Variants of a nanobody against a bacterial HepT-like domain-containing protein

The target is a HepT-like domain-containing protein from Bacteria: MSKDELIEDIKIEIENLERLKEEMKVLLEKIGVQPGFVEIRAAASILHDFYSGVEKIFERIAINIDKNLPKGENCHIELLSQMAKPFPKIREPVISENLFQNLKEYLKFRHLFRHLYGFELKWDRFKELCIKLEDIFISLKSEIERFLKEKNCL

The starting nanobody, numbered sequentially rather than by an antibody scheme, is: EVQLLESGGGEVQPGGSLRLSCAASGFTFSNHQMSWYRQAPGKQREWVSVIDEEGDIGYAESVKGRFTISRDNAKNTLYLQMSSLRAEDTAVYYCARHPDDPYFDNFPSWGQGTLVTVKP

All structures and binding outcomes here are computed predictions, not measurements.

The first design carries Q33L in CDR1, where the binder's Gln33 hydrogen bonds to the backbone of target Pro86. Provided Q33L is present, the binder's hold is predicted to loosen greatly, so the starting sequence remains the current lead. No reliable pose emerges, probably because leucine, though similar in size, has no amide to supply that bond.

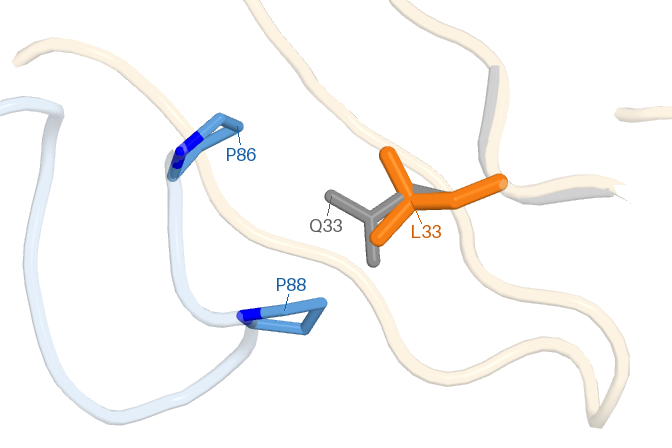
Q33L laid onto the earlier pose, with the old side chain gray, the new one orange and target Pro86 and Pro88 blue. The close-ups each come from a single predicted structure, whose polar contacts are dashed; some don't hold up in repeat predictions, and the text doesn't count them.

Y103T replaces a CDR3 tyrosine that packs against Ile77 in a target helix. This variant's predicted engagement intensifies greatly, and it becomes the current lead. Thr103 only grazes Ile77, but the binder's Phe104 now packs against target Ile77 and Leu107 and makes a backbone hydrogen bond to target Lys104. Removing one ring seems to let its neighbour settle onto the target.

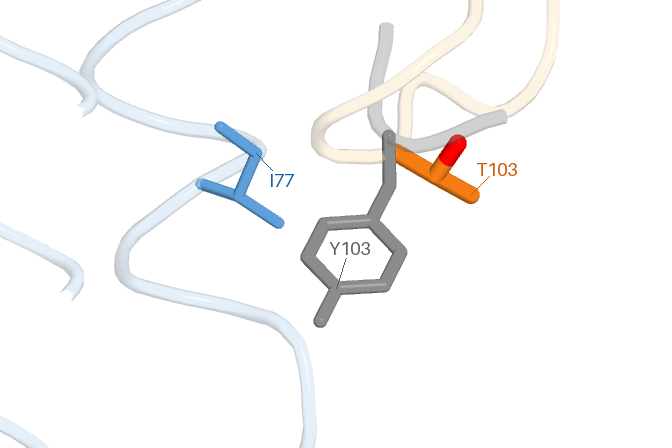
Y103T beside target Ile77.

Q33G removes the CDR1 side chain that bonds to the backbone of target Pro86. The resulting binder is modelled as far looser than the current lead and is set aside. It cannot be placed with confidence. Glycine, like leucine, lacks the amide, which points to the lost hydrogen bond as the shared cause.

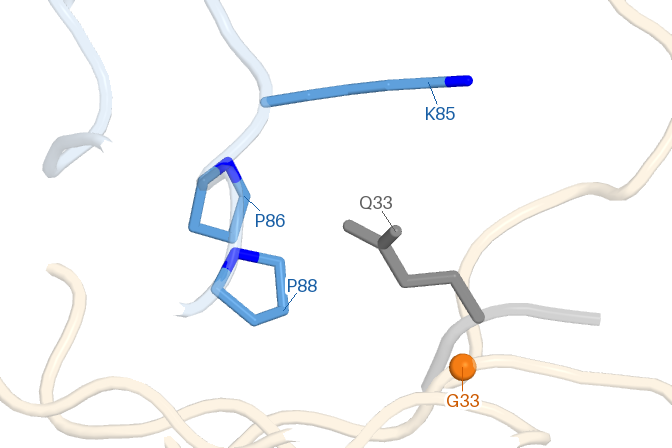
Q33G with target Lys85, Pro86 and Pro88.

T103M lengthens the CDR3 residue that grazes target Ile77. With T103M, the binder is predicted to bind less tightly, and threonine stays. Met103 packs against target Asn74 and Ile77, and binder Asp56 and Phe107 gain packing on target Pro88 and Glu97, respectively. However, binder Phe104 loses its contacts with target Ile77, Lys104 and Leu107. Like tyrosine, methionine appears to compete with a more useful neighbour.

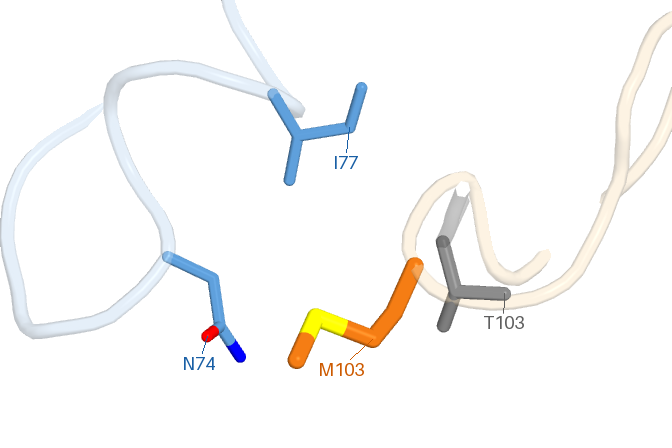
T103M with target Asn74 and Ile77.

D101K reverses the charge of a CDR3 residue that has no steady contact with the target. The variant is predicted to perform better than the current lead and is carried forward. Lys101 makes no steady contact in this model either, so contacts do not explain the gain. A positive charge may simply suit the surroundings of target Glu78 better than a negative one.

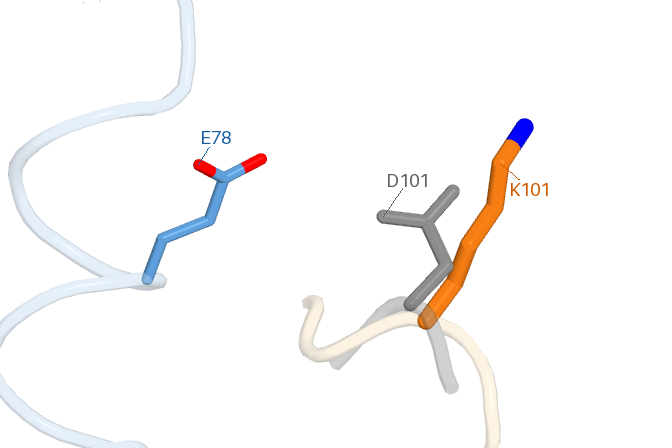
D101K with target Glu78.

Q33L is next applied to the Y103T/D101K binder, whose Gln33 still bonds to the backbone of target Pro86. With leucine present, the hold is expected to loosen sharply, and glutamine is retained. Again no dependable pose is found, suggesting that the altered CDR3 cannot make up for the missing bond.

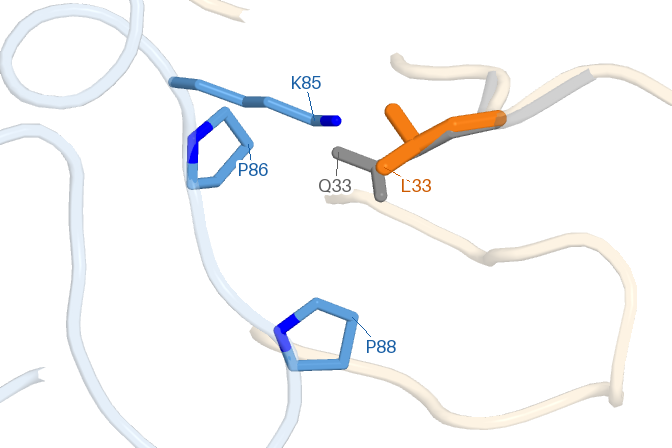
Q33L laid onto the earlier pose, with target Lys85, Pro86 and Pro88.

F107H puts a smaller, more polar ring in place of a CDR3 phenylalanine, which in the current lead rests against target Gln101. Predicted engagement remains about steady, and the replacement is not adopted. His107 lightly touches target Glu97, Phe100, Gln101 and Lys104. This mixed polar and aromatic surface may accept either ring.

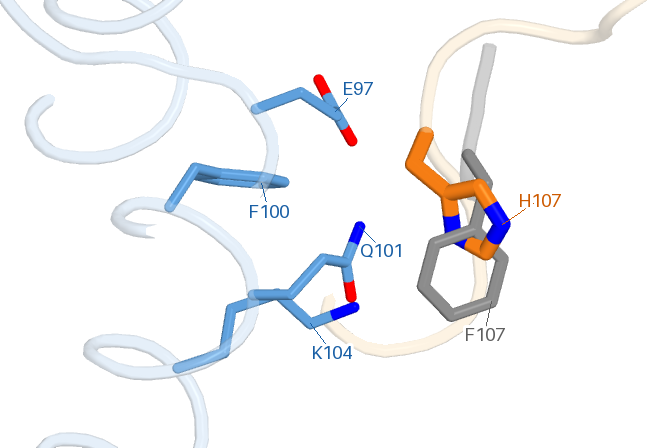
F107H with target Glu97, Phe100, Gln101 and Lys104.

G58N adds a side chain in CDR2, where Gly58 just brushes target Pro88. The result is a far looser binder in the prediction, so glycine is kept. No trustworthy pose is obtained. There may be too little room for asparagine so close to the target loop.

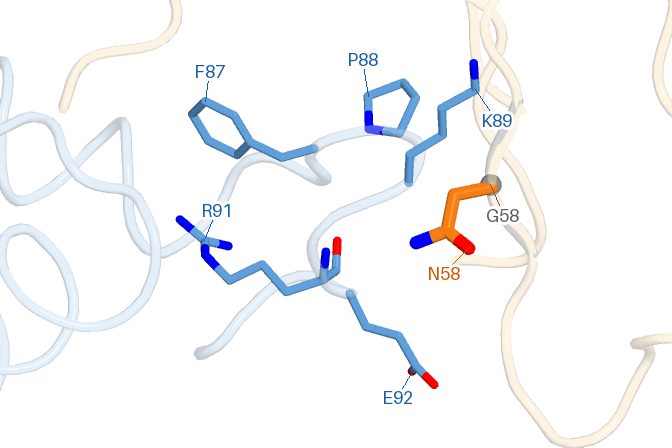
G58N laid onto the earlier pose, with target Phe87, Pro88, Lys89, Arg91 and Glu92.

I57T changes the adjacent CDR2 residue, which has only marginal contact with target Pro88 and Lys89. With I57T, the modelled binder appears to bind about as tightly, and the current lead stands. Thr57 keeps both light contacts, although binder Glu61 loses a backbone hydrogen bond to target Glu92. Neither that bond nor the greater hydrophobicity of isoleucine seems decisive.

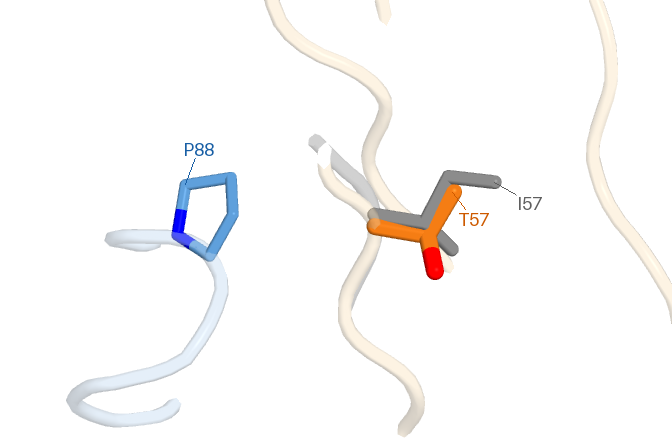
I57T beside target Pro88.

S35D introduces an acid in CDR1, where Ser35 lightly touches target Pro86. Against the target, this variant is predicted to perform far worse than the current lead and is dropped. Its placement is uncertain. A plausible cause is the cost of shielding a larger, charged group from water beside a nonpolar proline ring.

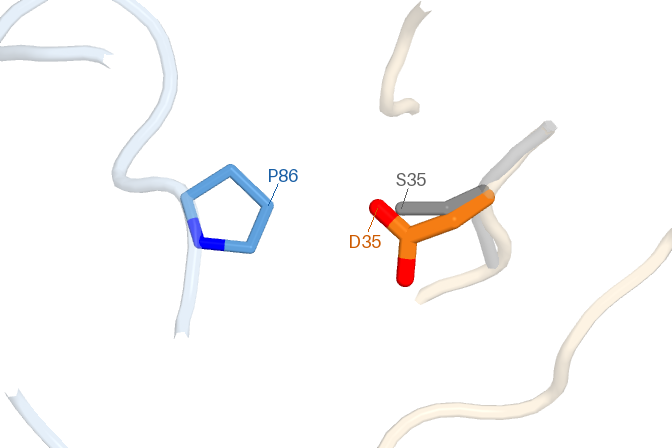
S35D laid onto the earlier pose, with target Pro86.

D56M replaces the CDR2 aspartate that packs against target Lys89 and forms a salt bridge with it. Provided methionine is present, the computed hold loosens greatly, so Asp56 stays. The binder finds no well-defined pose. Methionine could lie along the lysine's carbon chain but cannot pair with its charge, which suggests that the salt bridge matters.

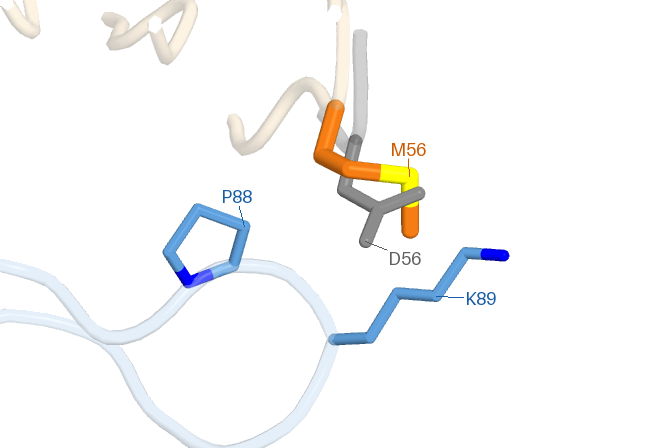
D56M with target Pro88 and Lys89.

P108I exchanges a CDR3 proline that grazes target Glu97. The variant's modelled engagement intensifies, and P108I joins Y103T/D101K in the current lead. Ile108 also only grazes Glu97, but binder Phe104 gains packing against target Lys104. The benefit may be indirect, with release of the proline's backbone constraint letting CDR3 sit more closely.

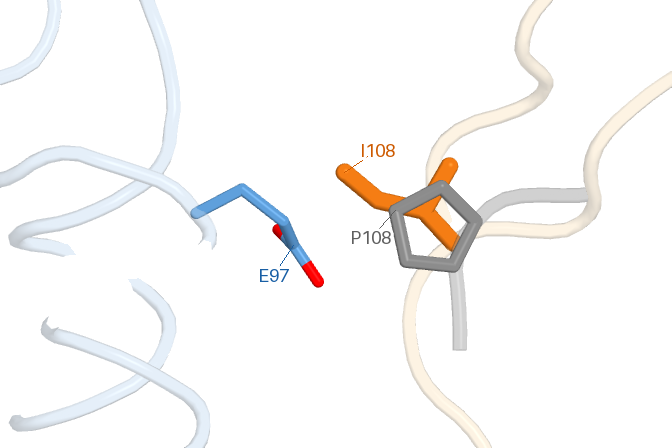
P108I beside target Glu97.

F107Y adds a hydroxyl to the CDR3 ring that now lies against target Ser81, Ala84 and Phe100. The resulting binder is predicted to be about as tight as the current lead, which keeps phenylalanine. Tyr107 packs against target Ser81, Glu97 and Phe100 and hydrogen bonds to Glu97, which framework Tyr37 now also contacts. These gains may be offset by lost packing on Ala84 and the cost of stripping water from polar groups.

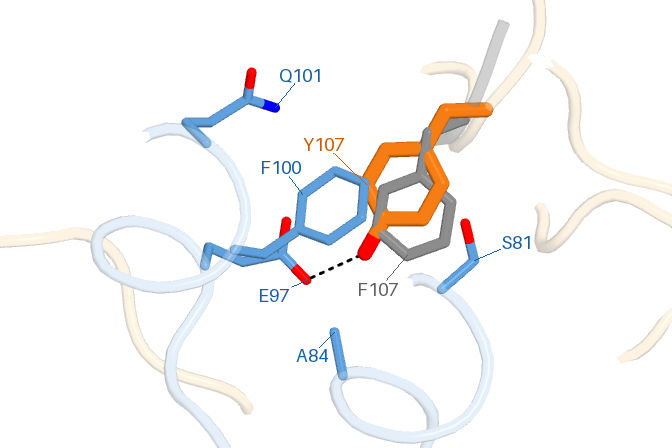
F107Y with target Ser81, Ala84, Glu97, Phe100 and Gln101.

H98D replaces the CDR3 histidine that rests on target Pro86. With H98D, the binder is predicted to bind much less tightly, and histidine is retained. Asp98 makes only glancing contact with target Lys85, and the pose shifts. A short carboxylate probably cannot replace a flat ring against proline, even with a lysine nearby.

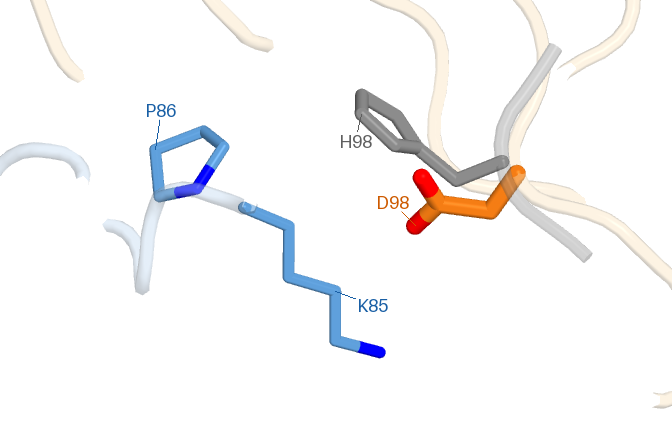
H98D with target Lys85 and Pro86.

D52P alters a CDR2 aspartate that packs against target Pro88. The variant performs far worse than the current lead in the prediction and is not kept. Pro52 has no steady target contact, and binder Gln33 and His98 both lose their interactions with target Pro86. Proline may distort CDR2 enough to disturb how the neighbouring loops meet the target.

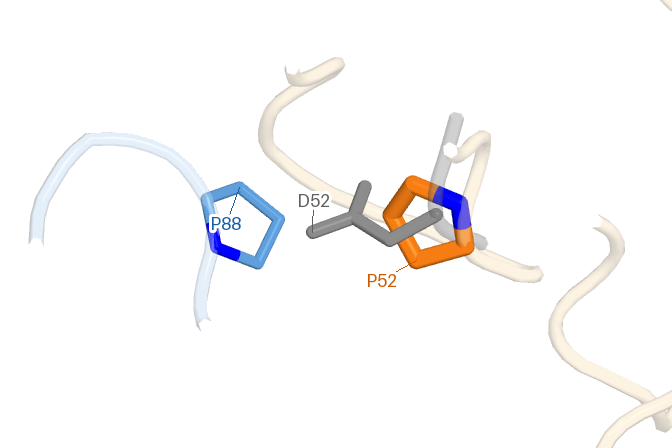
D52P with target Pro88.

P102G removes a CDR3 ring that sits against target Glu78 and Ser81. With glycine present, the hold is expected to loosen greatly, and proline stays. Gly102 only skims Glu78, while binder Phe104 trades its packing on target Lys104, Leu107 and Lys108 for target Asn74. This proline probably both supplies contact and holds the loop in a shape that positions Phe104.

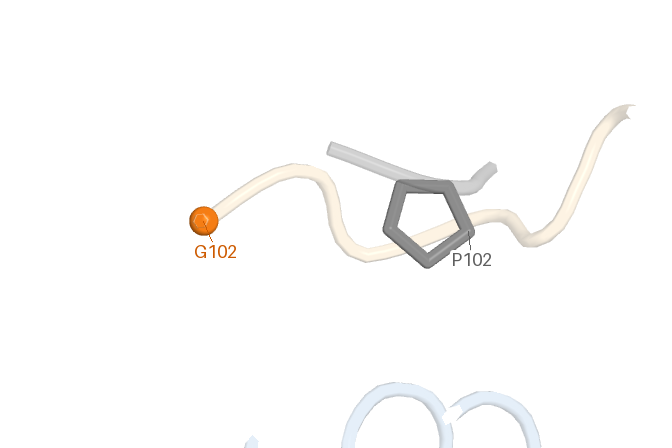
P102G, with the old binder laid onto the new pose and no target residue close enough to be drawn.

G58W places a large aromatic residue at the CDR2 glycine that brushes target Pro88. Predicted engagement fades sharply, leaving the current lead unchanged. As with asparagine, no reliable pose results. The same outcome from two such different side chains suggests a need for minimal bulk, or for the backbone freedom of glycine.

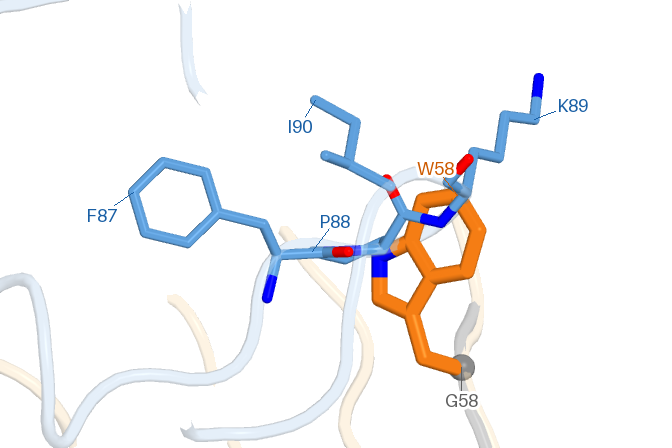
G58W laid onto the earlier pose, with target Phe87, Pro88, Lys89 and Ile90.

K101R exchanges the CDR3 lysine, which in the current lead forms a salt bridge with target Glu78. The resulting binder is modelled as about equally tight, and lysine is kept. Arg101 has no steady target contact, so positive charge in this region may matter more than a particular salt bridge.

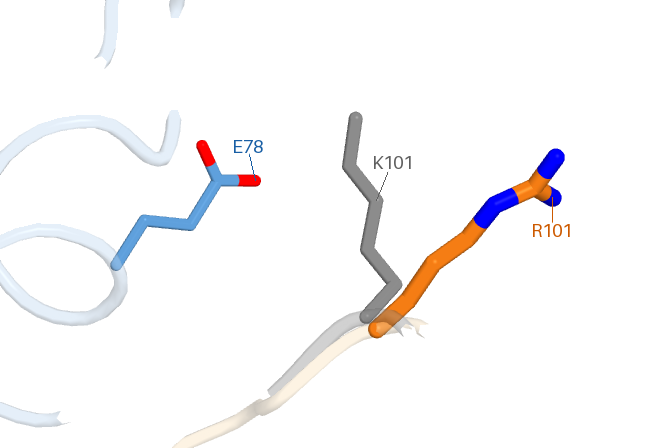
K101R with target Glu78.

The best design overall carries Y103T/D101K/P108I. It is predicted to bind far better than the starting nanobody, and its interface is modelled with confidence. Its sequence is: EVQLLESGGGEVQPGGSLRLSCAASGFTFSNHQMSWYRQAPGKQREWVSVIDEEGDIGYAESVKGRFTISRDNAKNTLYLQMSSLRAEDTAVYYCARHPDKPTFDNFISWGQGTLVTVKP

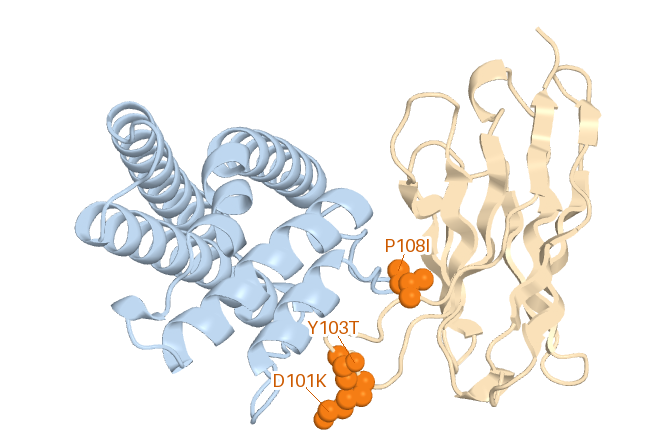
The final complex, with the target pale blue, the binder pale orange and the Y103T/D101K/P108I side chains as orange spheres.

The predictions favor a binder that grips both the target loop around Pro86 and the neighbouring helices. At the loop, they favor the amide of binder Gln33 for the backbone of target Pro86, the ring of binder His98 against that proline, and binder Asp52 and Asp56 against target Pro88 and Lys89, respectively. Binder Trp47 and Val50 add packing there, and framework Gln44 and Trp110 meet target Ser96 and Glu97, although these four are not varied.

On the helices, the favored arrangement lays binder Phe104 across target Ile77, Lys104, Leu107 and Lys108. Within CDR3, this goes with a small threonine at 103, a rigid proline at 102, isoleucine rather than proline at 108, and a positive residue at 101. Binder position 107 accepts phenylalanine, histidine or tyrosine, and 57 accepts isoleucine or threonine. The predictions disfavor losing the binder's amide at 33 or charge at 56, placing aspartate at 35 or 98, proline at 52 or glycine at 102, and adding bulk at 58 or 103.